Substitutions in an antibody Fv directed at lymphocyte antigen 75

The binder covered a surface on a C-type lectin domain of human lymphocyte antigen 75, where a partly hydrophobic helix lay beside a long loop rich in acidic and polar residues. All structures and binding outcomes described here were computed, and none was measured experimentally.

Target sequence: NNGFCYLLVNESNSWDKAHAKCKAFSSDLISIHSLADVEVVVTKLHNEDIKEEVWIGLKNINIPTLFQWSDGTEVTLTYWDENEPNVPYNKTPNCVSYLGELGQWKVQSCEEKLKYVCK

Starting Fv: VH: EVQLLESGGGLVQPGGSLRLSCAASGFTLRFFPMSWVRQAPGKGLEWVSSIAFGRGKTYYADSVKGRFTISRDNSKNTLYLQMNSLRAEDTAVYYCARLFLQIGSGEDQSGVWGQGTTVTVSS VL: QAVLTQPASLSASPGASASLTCTLRSGISVGGYYIYWYQQKPGSPPQYLLRYLSESLKQQGSGVPSRFSGSKDASANAGILLISGLQSEDEADYYCMILQNRIFVFGGGTKLTVL

Computed backbone of the complex, before any changes:
């Protein structure tokens, strides 16, 4: 690996609670910067038999189409699912899930309760 | 430099089988959803099948379900279409394509299509 | 009923504009889909032109001239490909496409004639 551990948390929480839980582990919700990173996460979720969506550290801030990583790292890669990012008109904030079976990213209500990955 | 090269087309009798291959170069096939699209003589484009990134979940048009199987060999960077129980209406030019373009750090790149390989099903 | 409907043919003069439509079936809203456009010349595979979801979510294909642009007409439930400053090489078949539940759906194509 690379000196980082990726932790899948099987507990379902809203994005904000998931983020807080990752912070409590002295980590953050995962940020993804390469196709190799996407492959590692897909493989980990596959090994845990997780086919559903999980939270990753991406959300918009003030501009509906501008997404940023919670750990402050630059967005260098996107792997959006079909017809994404589908930002609901006048609804903010929006958070991003990782589709466990496909590795592609979807916009979700931040209040959805999903499992999540910390790094 | 990003290229897709189909092969394996030919003349086959109804009920027969044929295996198409698509060699990819200039990119790593396993990171991209890949598709087969066909075009019957004088007709429009018809999506046939796709294989997804990761675990390789497969999808098929209703017209080919149960008869065609899409697969890939990541070590050879090659996509396949196994066509069984061929019918006259399967006669077409078959294109290998990278149609899904939602990958990148900004400007999405154009889709990539092969040159096509011709399948003729007739007695 | 076909999911995507395109007129079979369209003619326009050199230097003029052509507006090619791609109408989605009733029950499927154009607002929710990227409309992908492809150009195909005789004897060649299709070539990607552009995709359009909204003004903030659109993408021009590599090397595709800016005179090709996408838009939508919500009242007609249609995606639109606008080709301005028509040139003789724009004579081709044009296909729209959407992704719907992992399925690629093509329109029937429009033959554009430039005379």

Numbering is sequential along each chain. Binder residues are marked VH or VL, and all others belong to the target. At the start, VH Arg30 formed a salt bridge with Glu39 on the helix, and VH Phe31 rested against Leu35 and Glu39. CDR-H3 followed the target loop from Thr78 to Glu82, while VL Arg102 paired with Asp81 and Glu82. Each mutant was compared with the parent sequence, meaning the best design up to that point.

Mutant 1. According to the model, changing VH phenylalanine 53 to proline, VL leucine 53 to lysine and VL phenylalanine 104 to tyrosine likely enhanced binding. The proline gave up the aromatic ring's packing against Val38, Glu39, Val42 and Tyr79. The lysine hydrogen-bonded to the backbone of Asn83, a residue the leucine had only grazed, and the tyrosine made no steady contact. A donor facing this polar loop may have helped, although no substitution was isolated. This mutant became the parent sequence.

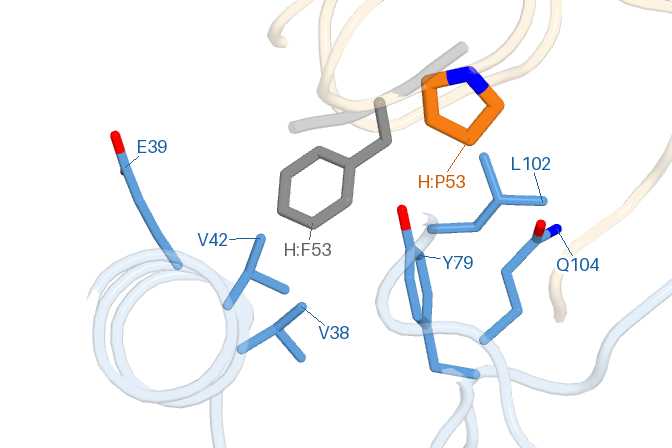
VH phenylalanine 53 (gray) to proline (orange), with target residues including Val38, Glu39, Val42 and Tyr79 in blue. Throughout, dashed lines are the polar contacts of just the one model drawn; some don't hold up in repeat predictions, and the text doesn't count them.

Mutant 2. For VH alanine 52 to tryptophan, VH arginine 55 to histidine and VL lysine 53 to methionine, the predicted consequence was that binding held. The bulky tryptophan reached Leu102 and Gln104, and the histidine preserved the arginine's hydrogen bond to His46. The methionine lay against Asn83 but could not donate the lysine's hydrogen bond. Gains and losses may have cancelled, and the parent sequence was kept.

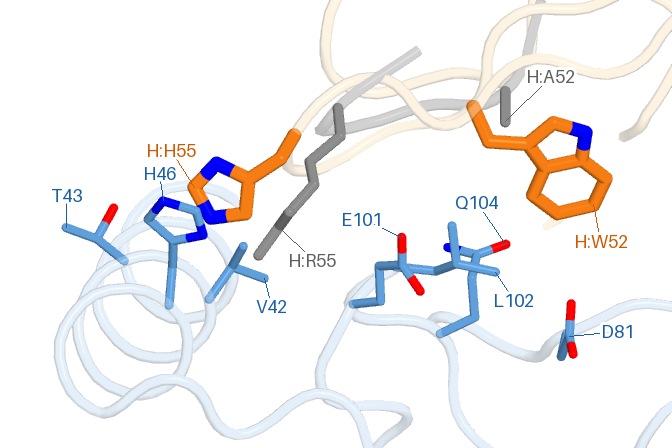
VH arginine 55 to histidine and alanine 52 to tryptophan, with target Val42, His46, Leu102 and Gln104.

Mutant 3. Changing VH glutamine 102 to asparagine, VL tyrosine 34 to glutamine and VL serine 56 to threonine was expected to leave the Fv less able to bind. The asparagine traded contact with Tyr79 for hydrogen bonds to the backbone of Trp80, Asp81 and Glu84, and the threonine met Thr65. However, VL residue 34 stopped packing against Asn83, and CDR-L3 lost hydrogen bonds to Glu82. These losses plausibly outweighed the gains, and the mutant was discarded.

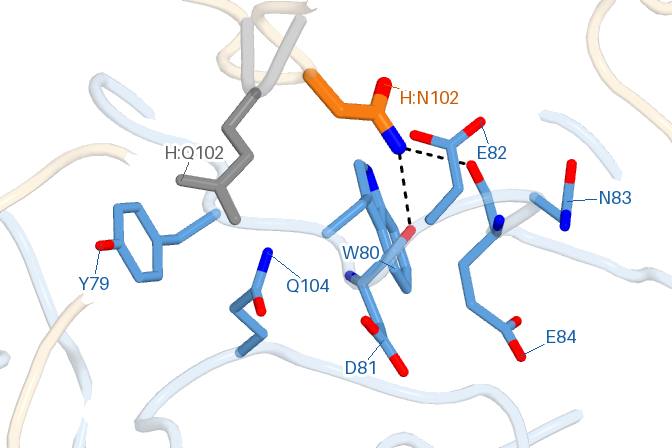
VH glutamine 102 to asparagine, beside target Tyr79 through Glu84.

Mutant 4. By the model's account, VH alanine 52 to serine with VH glycine 106 to glutamate likely had no effect on binding. The serine, like the alanine, only brushed Leu102, and VH residue 106 had no stable partner in either form. Neither substitution was retained.

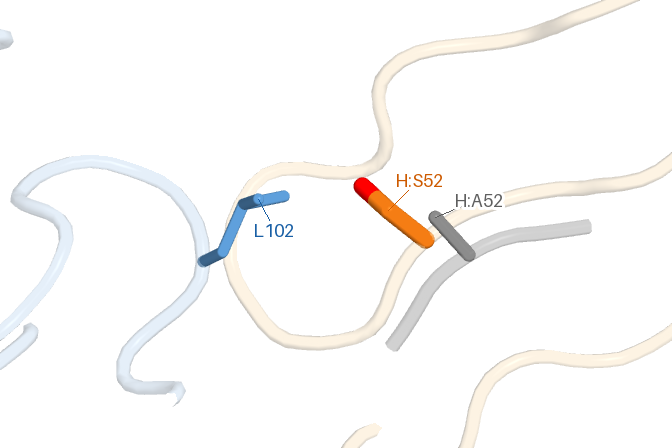
VH alanine 52 to serine, beside target Leu102.

Mutant 5. The substitutions examined next were VH phenylalanine 100 to serine, VL glycine 32 to arginine and VL serine 56 to tyrosine: computed binding held. The small serine lost the ring's contacts with Asp81 and Glu82, the arginine scarcely reached Asn83, and the tyrosine settled against Thr65. The CDR-H3 ring therefore seemed dispensable, unless gains elsewhere masked its loss. The parent sequence stood.

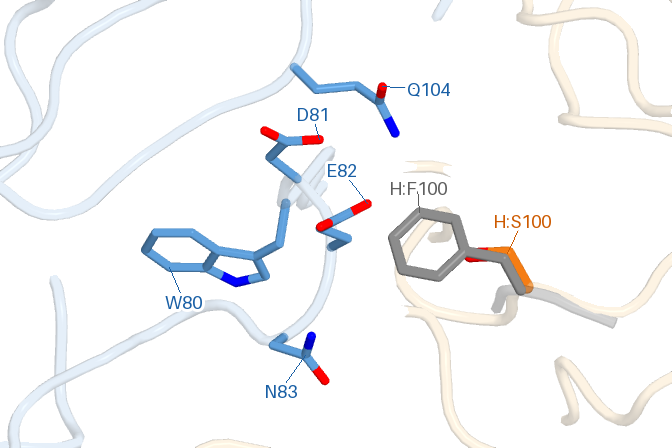
VH phenylalanine 100 to serine, with target Trp80 through Asn83 and Gln104.

Mutant 6. The combination of VH alanine 52 to serine, VH phenylalanine 100 to tyrosine and VL isoleucine 103 to arginine was predicted to leave the Fv about as able to bind. The tyrosine stayed against Glu82, and its hydroxyl added hydrogen bonds to the backbone from Trp80 to Glu82. The other new residues made little contact. Such bonds replace bonds to water, which may explain the lack of benefit. Nothing was carried forward.

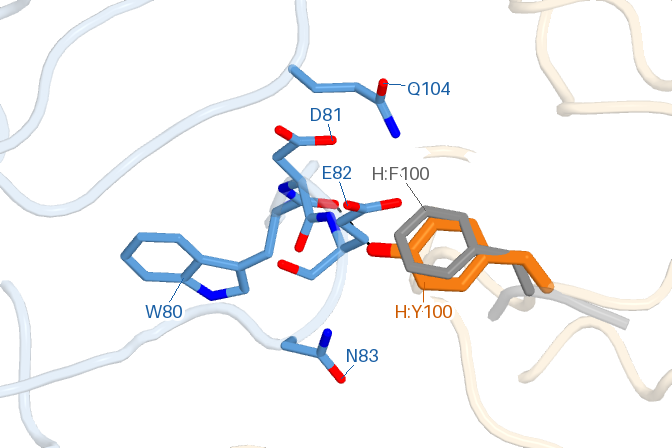
VH phenylalanine 100 to tyrosine, with target Trp80 through Asn83 and Gln104.

Mutant 7. According to the model, VH phenylalanine 100 to glutamine, VL tyrosine 34 to leucine and VL arginine 102 to valine likely diminished binding by a large margin. The glutamine bonded to the loop backbone, and the leucine preserved the contacts with Asn83. The valine touched Leu102 but forfeited the salt bridges to Asp81 and Glu82. Depriving these carboxylates of a polar partner was a plausible cause, although it was not tested alone. The mutant was rejected.

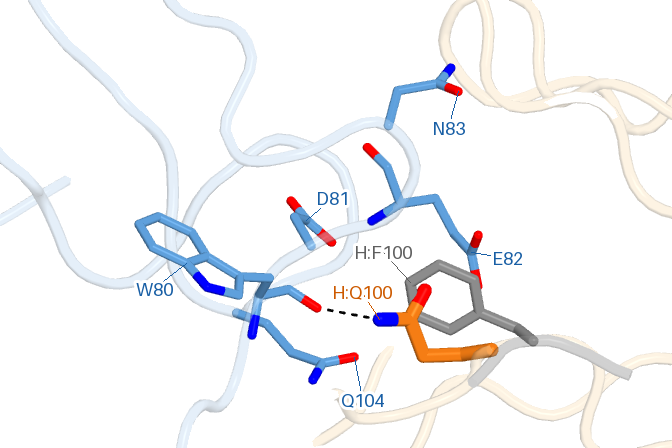
VH phenylalanine 100 to glutamine, with target Trp80 through Asn83 and Gln104.

Mutant 8. For VH glycine 104 to asparagine and VL leucine 99 to serine, the predicted consequence was that binding improved. The asparagine formed a main-chain hydrogen bond with Thr78, which the glycine had only skimmed, and neighbouring VH Ile103 gained contact with Tyr79. The serine kept the leucine's contacts and added a hydrogen bond to Glu82. A hydroxyl probably suited that carboxylate better than a hydrocarbon, but either substitution could have been responsible. Both entered the parent sequence.

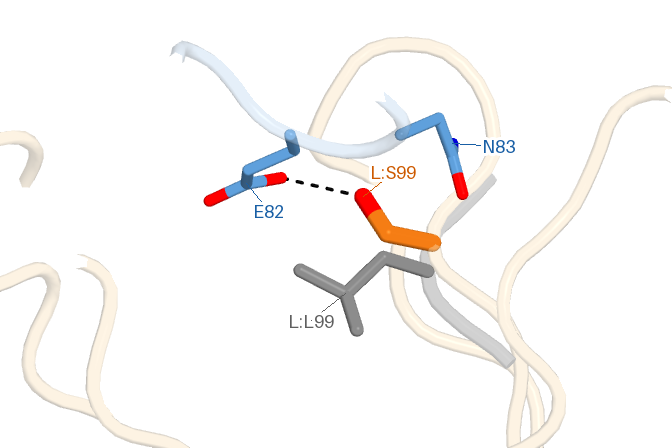
VL leucine 99 to serine, beside target Glu82 and Asn83.

Mutant 9. Changing VH alanine 52 to serine, VH glycine 106 to glutamate and VH glutamine 109 to glycine was expected to leave the Fv slightly less able to bind. None of these positions engaged the target firmly, so their own contacts offered no explanation. The effect may have been indirect, since VH Asn104 lost its bond to Thr78 and VH Phe100 its packing against Glu82. The parent sequence was kept.

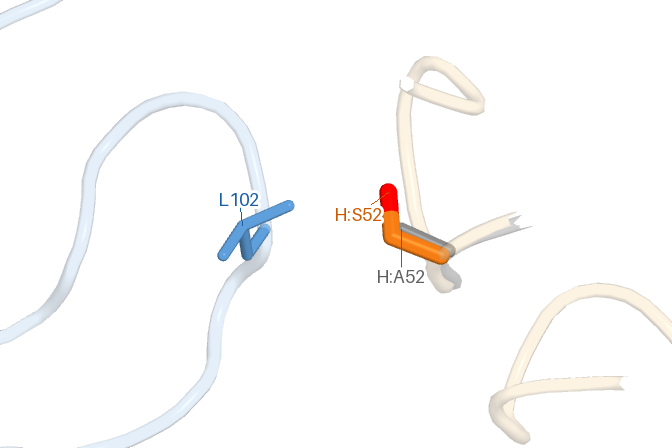
VH alanine 52 to serine, shown with target Leu102.

Mutant 10. By the model's account, VH alanine 52 to serine, VH glutamate 107 to histidine and VL serine 56 to phenylalanine likely diminished binding slightly. The phenylalanine gained contact with Thr65, while the other two positions remained peripheral. Elsewhere, VH Arg55 lost its main-chain bond to Glu101, but VH Gln102 gained one to Trp80. No clear cause emerged, and the mutant was set aside.

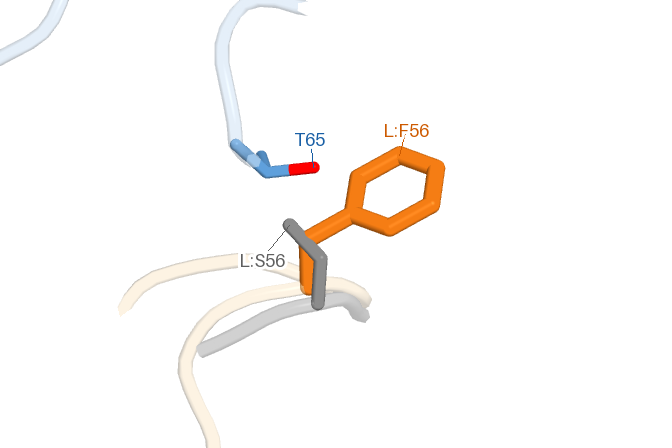
VL serine 56 to phenylalanine, beside target Thr65.

Mutant 11. Here the substitutions were VH isoleucine 103 to aspartate, VL glycine 32 to serine and VL arginine 102 to histidine: modelled binding held. The aspartate exchanged hydrophobic contacts with Leu35, Leu77 and Tyr79 for a backbone hydrogen bond with Thr78, and the serine only grazed Asn83. The histidine lost the salt bridge to Asp81 but hydrogen-bonded to Glu82. Set against the valine of mutant 7, this suggested that a polar partner could suffice without a full charge. The parent sequence was unchanged.

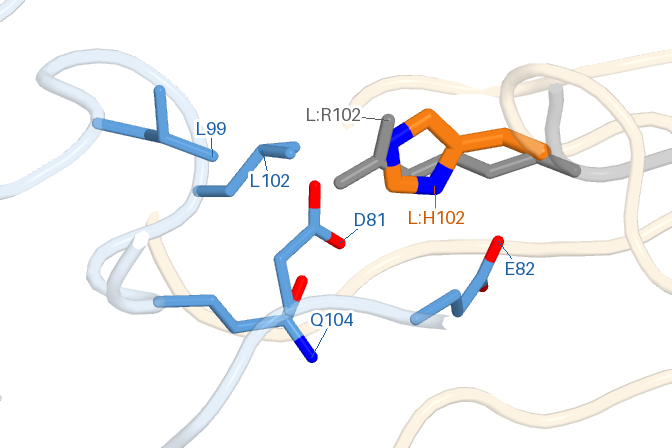
VL arginine 102 to histidine, with target Asp81, Glu82 and Leu102.

Mutant 12. The combination of VH phenylalanine 100 to aspartate, VH glutamine 102 to glycine and VH asparagine 104 to aspartate was predicted to leave the Fv similarly able to bind. VH Asp100 retained only marginal contact with Glu82, but the glycine paired its main chain with that of Trp80, and VH Asp104 kept the bond to Thr78. This tolerance suggested that CDR-H3 relied substantially on backbone pairing. The substitutions were not adopted.

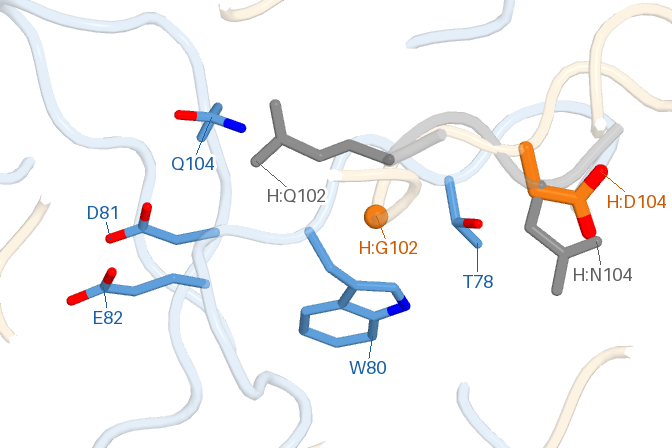
VH glutamine 102 to glycine and asparagine 104 to aspartate, with target Thr78, Trp80, Asp81 and Glu82.

Mutant 13. According to the model, VH proline 33 to threonine with VL serine 56 to phenylalanine likely had no effect on binding. In CDR-H1, the threonine approached Glu82 as loosely as the proline had. The phenylalanine again lay against Thr65, apparently a contact of little value. The parent sequence stood.

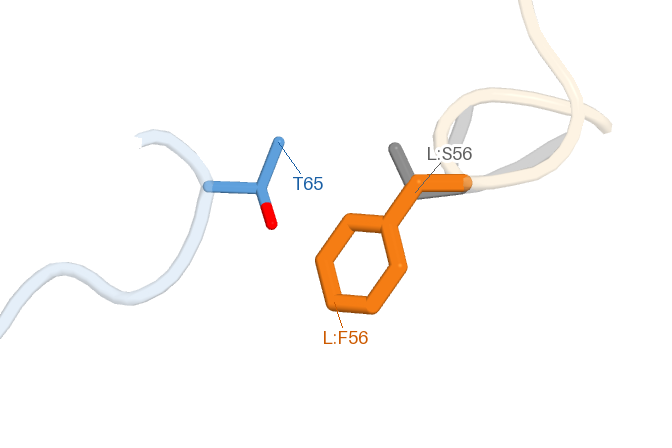
VL serine 56 to phenylalanine, shown with target Thr65.

Mutant 14. For VH proline 33 to threonine and VH alanine 52 to serine, the computed consequence was that binding held. This time the threonine hydrogen-bonded to Glu82, while the serine stayed at the edge of Leu102. VL Ser99 lost its packing against Glu82, perhaps offsetting the new bond. The parent sequence was retained.

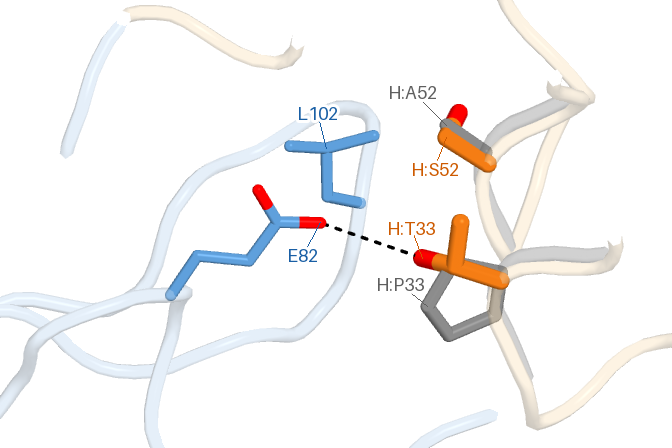
VH proline 33 to threonine and alanine 52 to serine, with target Glu82 and Leu102.

Mutant 15. Changing VH glutamine 109 to glycine and VL serine 56 to phenylalanine was expected to leave the Fv about as able to bind. VH residue 109 had no lasting contact before or after, and aromatic packing against Thr65 once more brought no evident advantage. Neither substitution was kept.

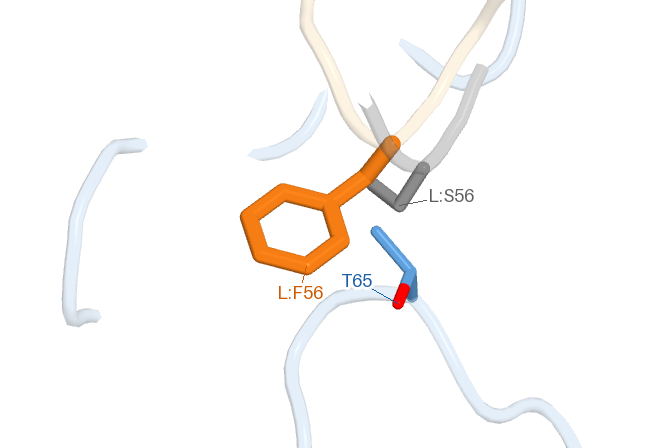
VL serine 56 to phenylalanine, next to target Thr65.

Mutant 16. By the model's account, VH asparagine 104 to tyrosine, VL tyrosine 33 to glutamine and VL lysine 53 to threonine likely diminished binding. The new tyrosine preserved the main-chain bond to Thr78, and VL residue 33 remained marginal to Asn83. The threonine, presumably too short to reach, lost the lysine's bonds to the backbone of Asn83 and Pro85. That loss may have contributed, as may the contacts VH Arg55 gave up at His46 and Glu101. The mutant was discarded.

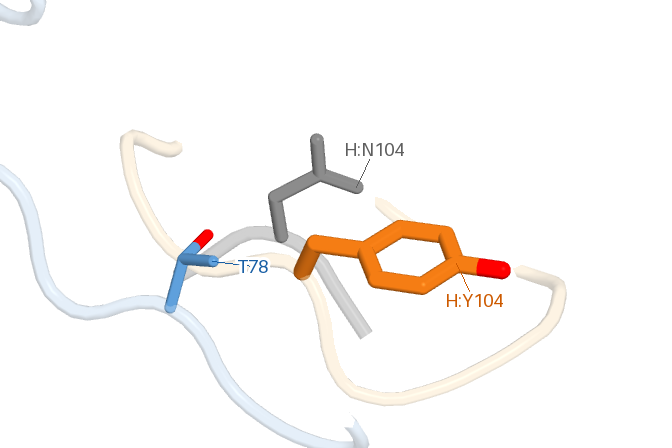
VH asparagine 104 to tyrosine, beside target Thr78.

Mutant 17. Here the substitutions were VH proline 33 to threonine, VH alanine 52 to serine and VH leucine 101 to glycine: predicted binding improved. None made firm contact, but VH Asn104 exchanged its main-chain bond for side-chain bonds to the backbone of Thr76 and Thr78 and rested against Leu77. Mutant 14 differed only in retaining the leucine, which implicated the glycine in this background. It may have eased the conformation of CDR-H3, although the contacts did not settle this, since mutant 14 showed some of the same gains. All three substitutions were carried forward.

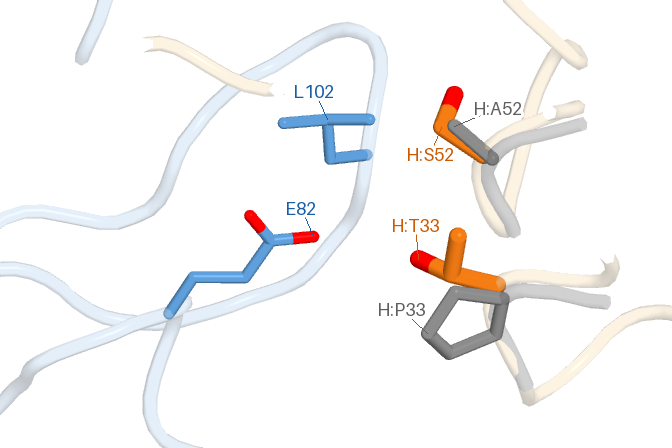
VH proline 33 to threonine and alanine 52 to serine, beside target Glu82 and Leu102.

Mutant 17, which also inherited the substitutions of mutants 1 and 8, was the best design overall. It was predicted to bind far better than the starting Fv, and its interface was modelled with confidence.

Final Fv: VH: EVQLLESGGGLVQPGGSLRLSCAASGFTLRFFTMSWVRQAPGKGLEWVSSISPGRGKTYYADSVKGRFTISRDNSKNTLYLQMNSLRAEDTAVYYCARLFGQINSGEDQSGVWGQGTTVTVSS VL: QAVLTQPASLSASPGASASLTCTLRSGISVGGYYIYWYQQKPGSPPQYLLRYKSESLKQQGSGVPSRFSGSKDASANAGILLISGLQSEDEADYYCMISQNRIYVFGGGTKLTVL

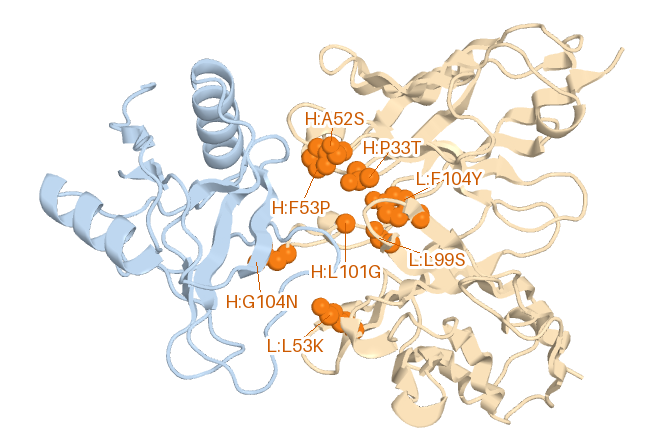
The whole final complex, with the target in pale blue, the binder in pale orange and the side chains that differ from the start as orange spheres.

Taken together, the predictions favored a binder that offered hydrogen-bond donors and positive charge to the target loop from Asp81 to Pro85. In the final design, VL Arg102 formed salt bridges with Asp81 and Glu82, the hydroxyls of VL Ser99 and VL Tyr104 bonded to Glu82, and the long VL Lys53 reached the backbone of Asn83 and Pro85. VL Tyr34 lay against Asn83. In CDR-H3, the favored arrangement combined glycine at VH 101 with a compact polar residue at VH 104 beside Thr78, whereas VH 100 and VH 103 tolerated quite different side chains. The helix was held by cationic VH Arg30 and aromatic VH Phe31, neither of which was varied, and by a hydrogen-bonding side chain at VH 55 facing His46.

The changes to avoid, each inferred from mutants with several substitutions, were a small hydrophobic residue at VL 102, a short side chain at VL 53 and replacement of the tyrosine at VL 34. Extra bulk against Thr65 or Leu102 brought no predicted gain, and the better designs were those that supplied polar partners to the acidic loop and its exposed backbone.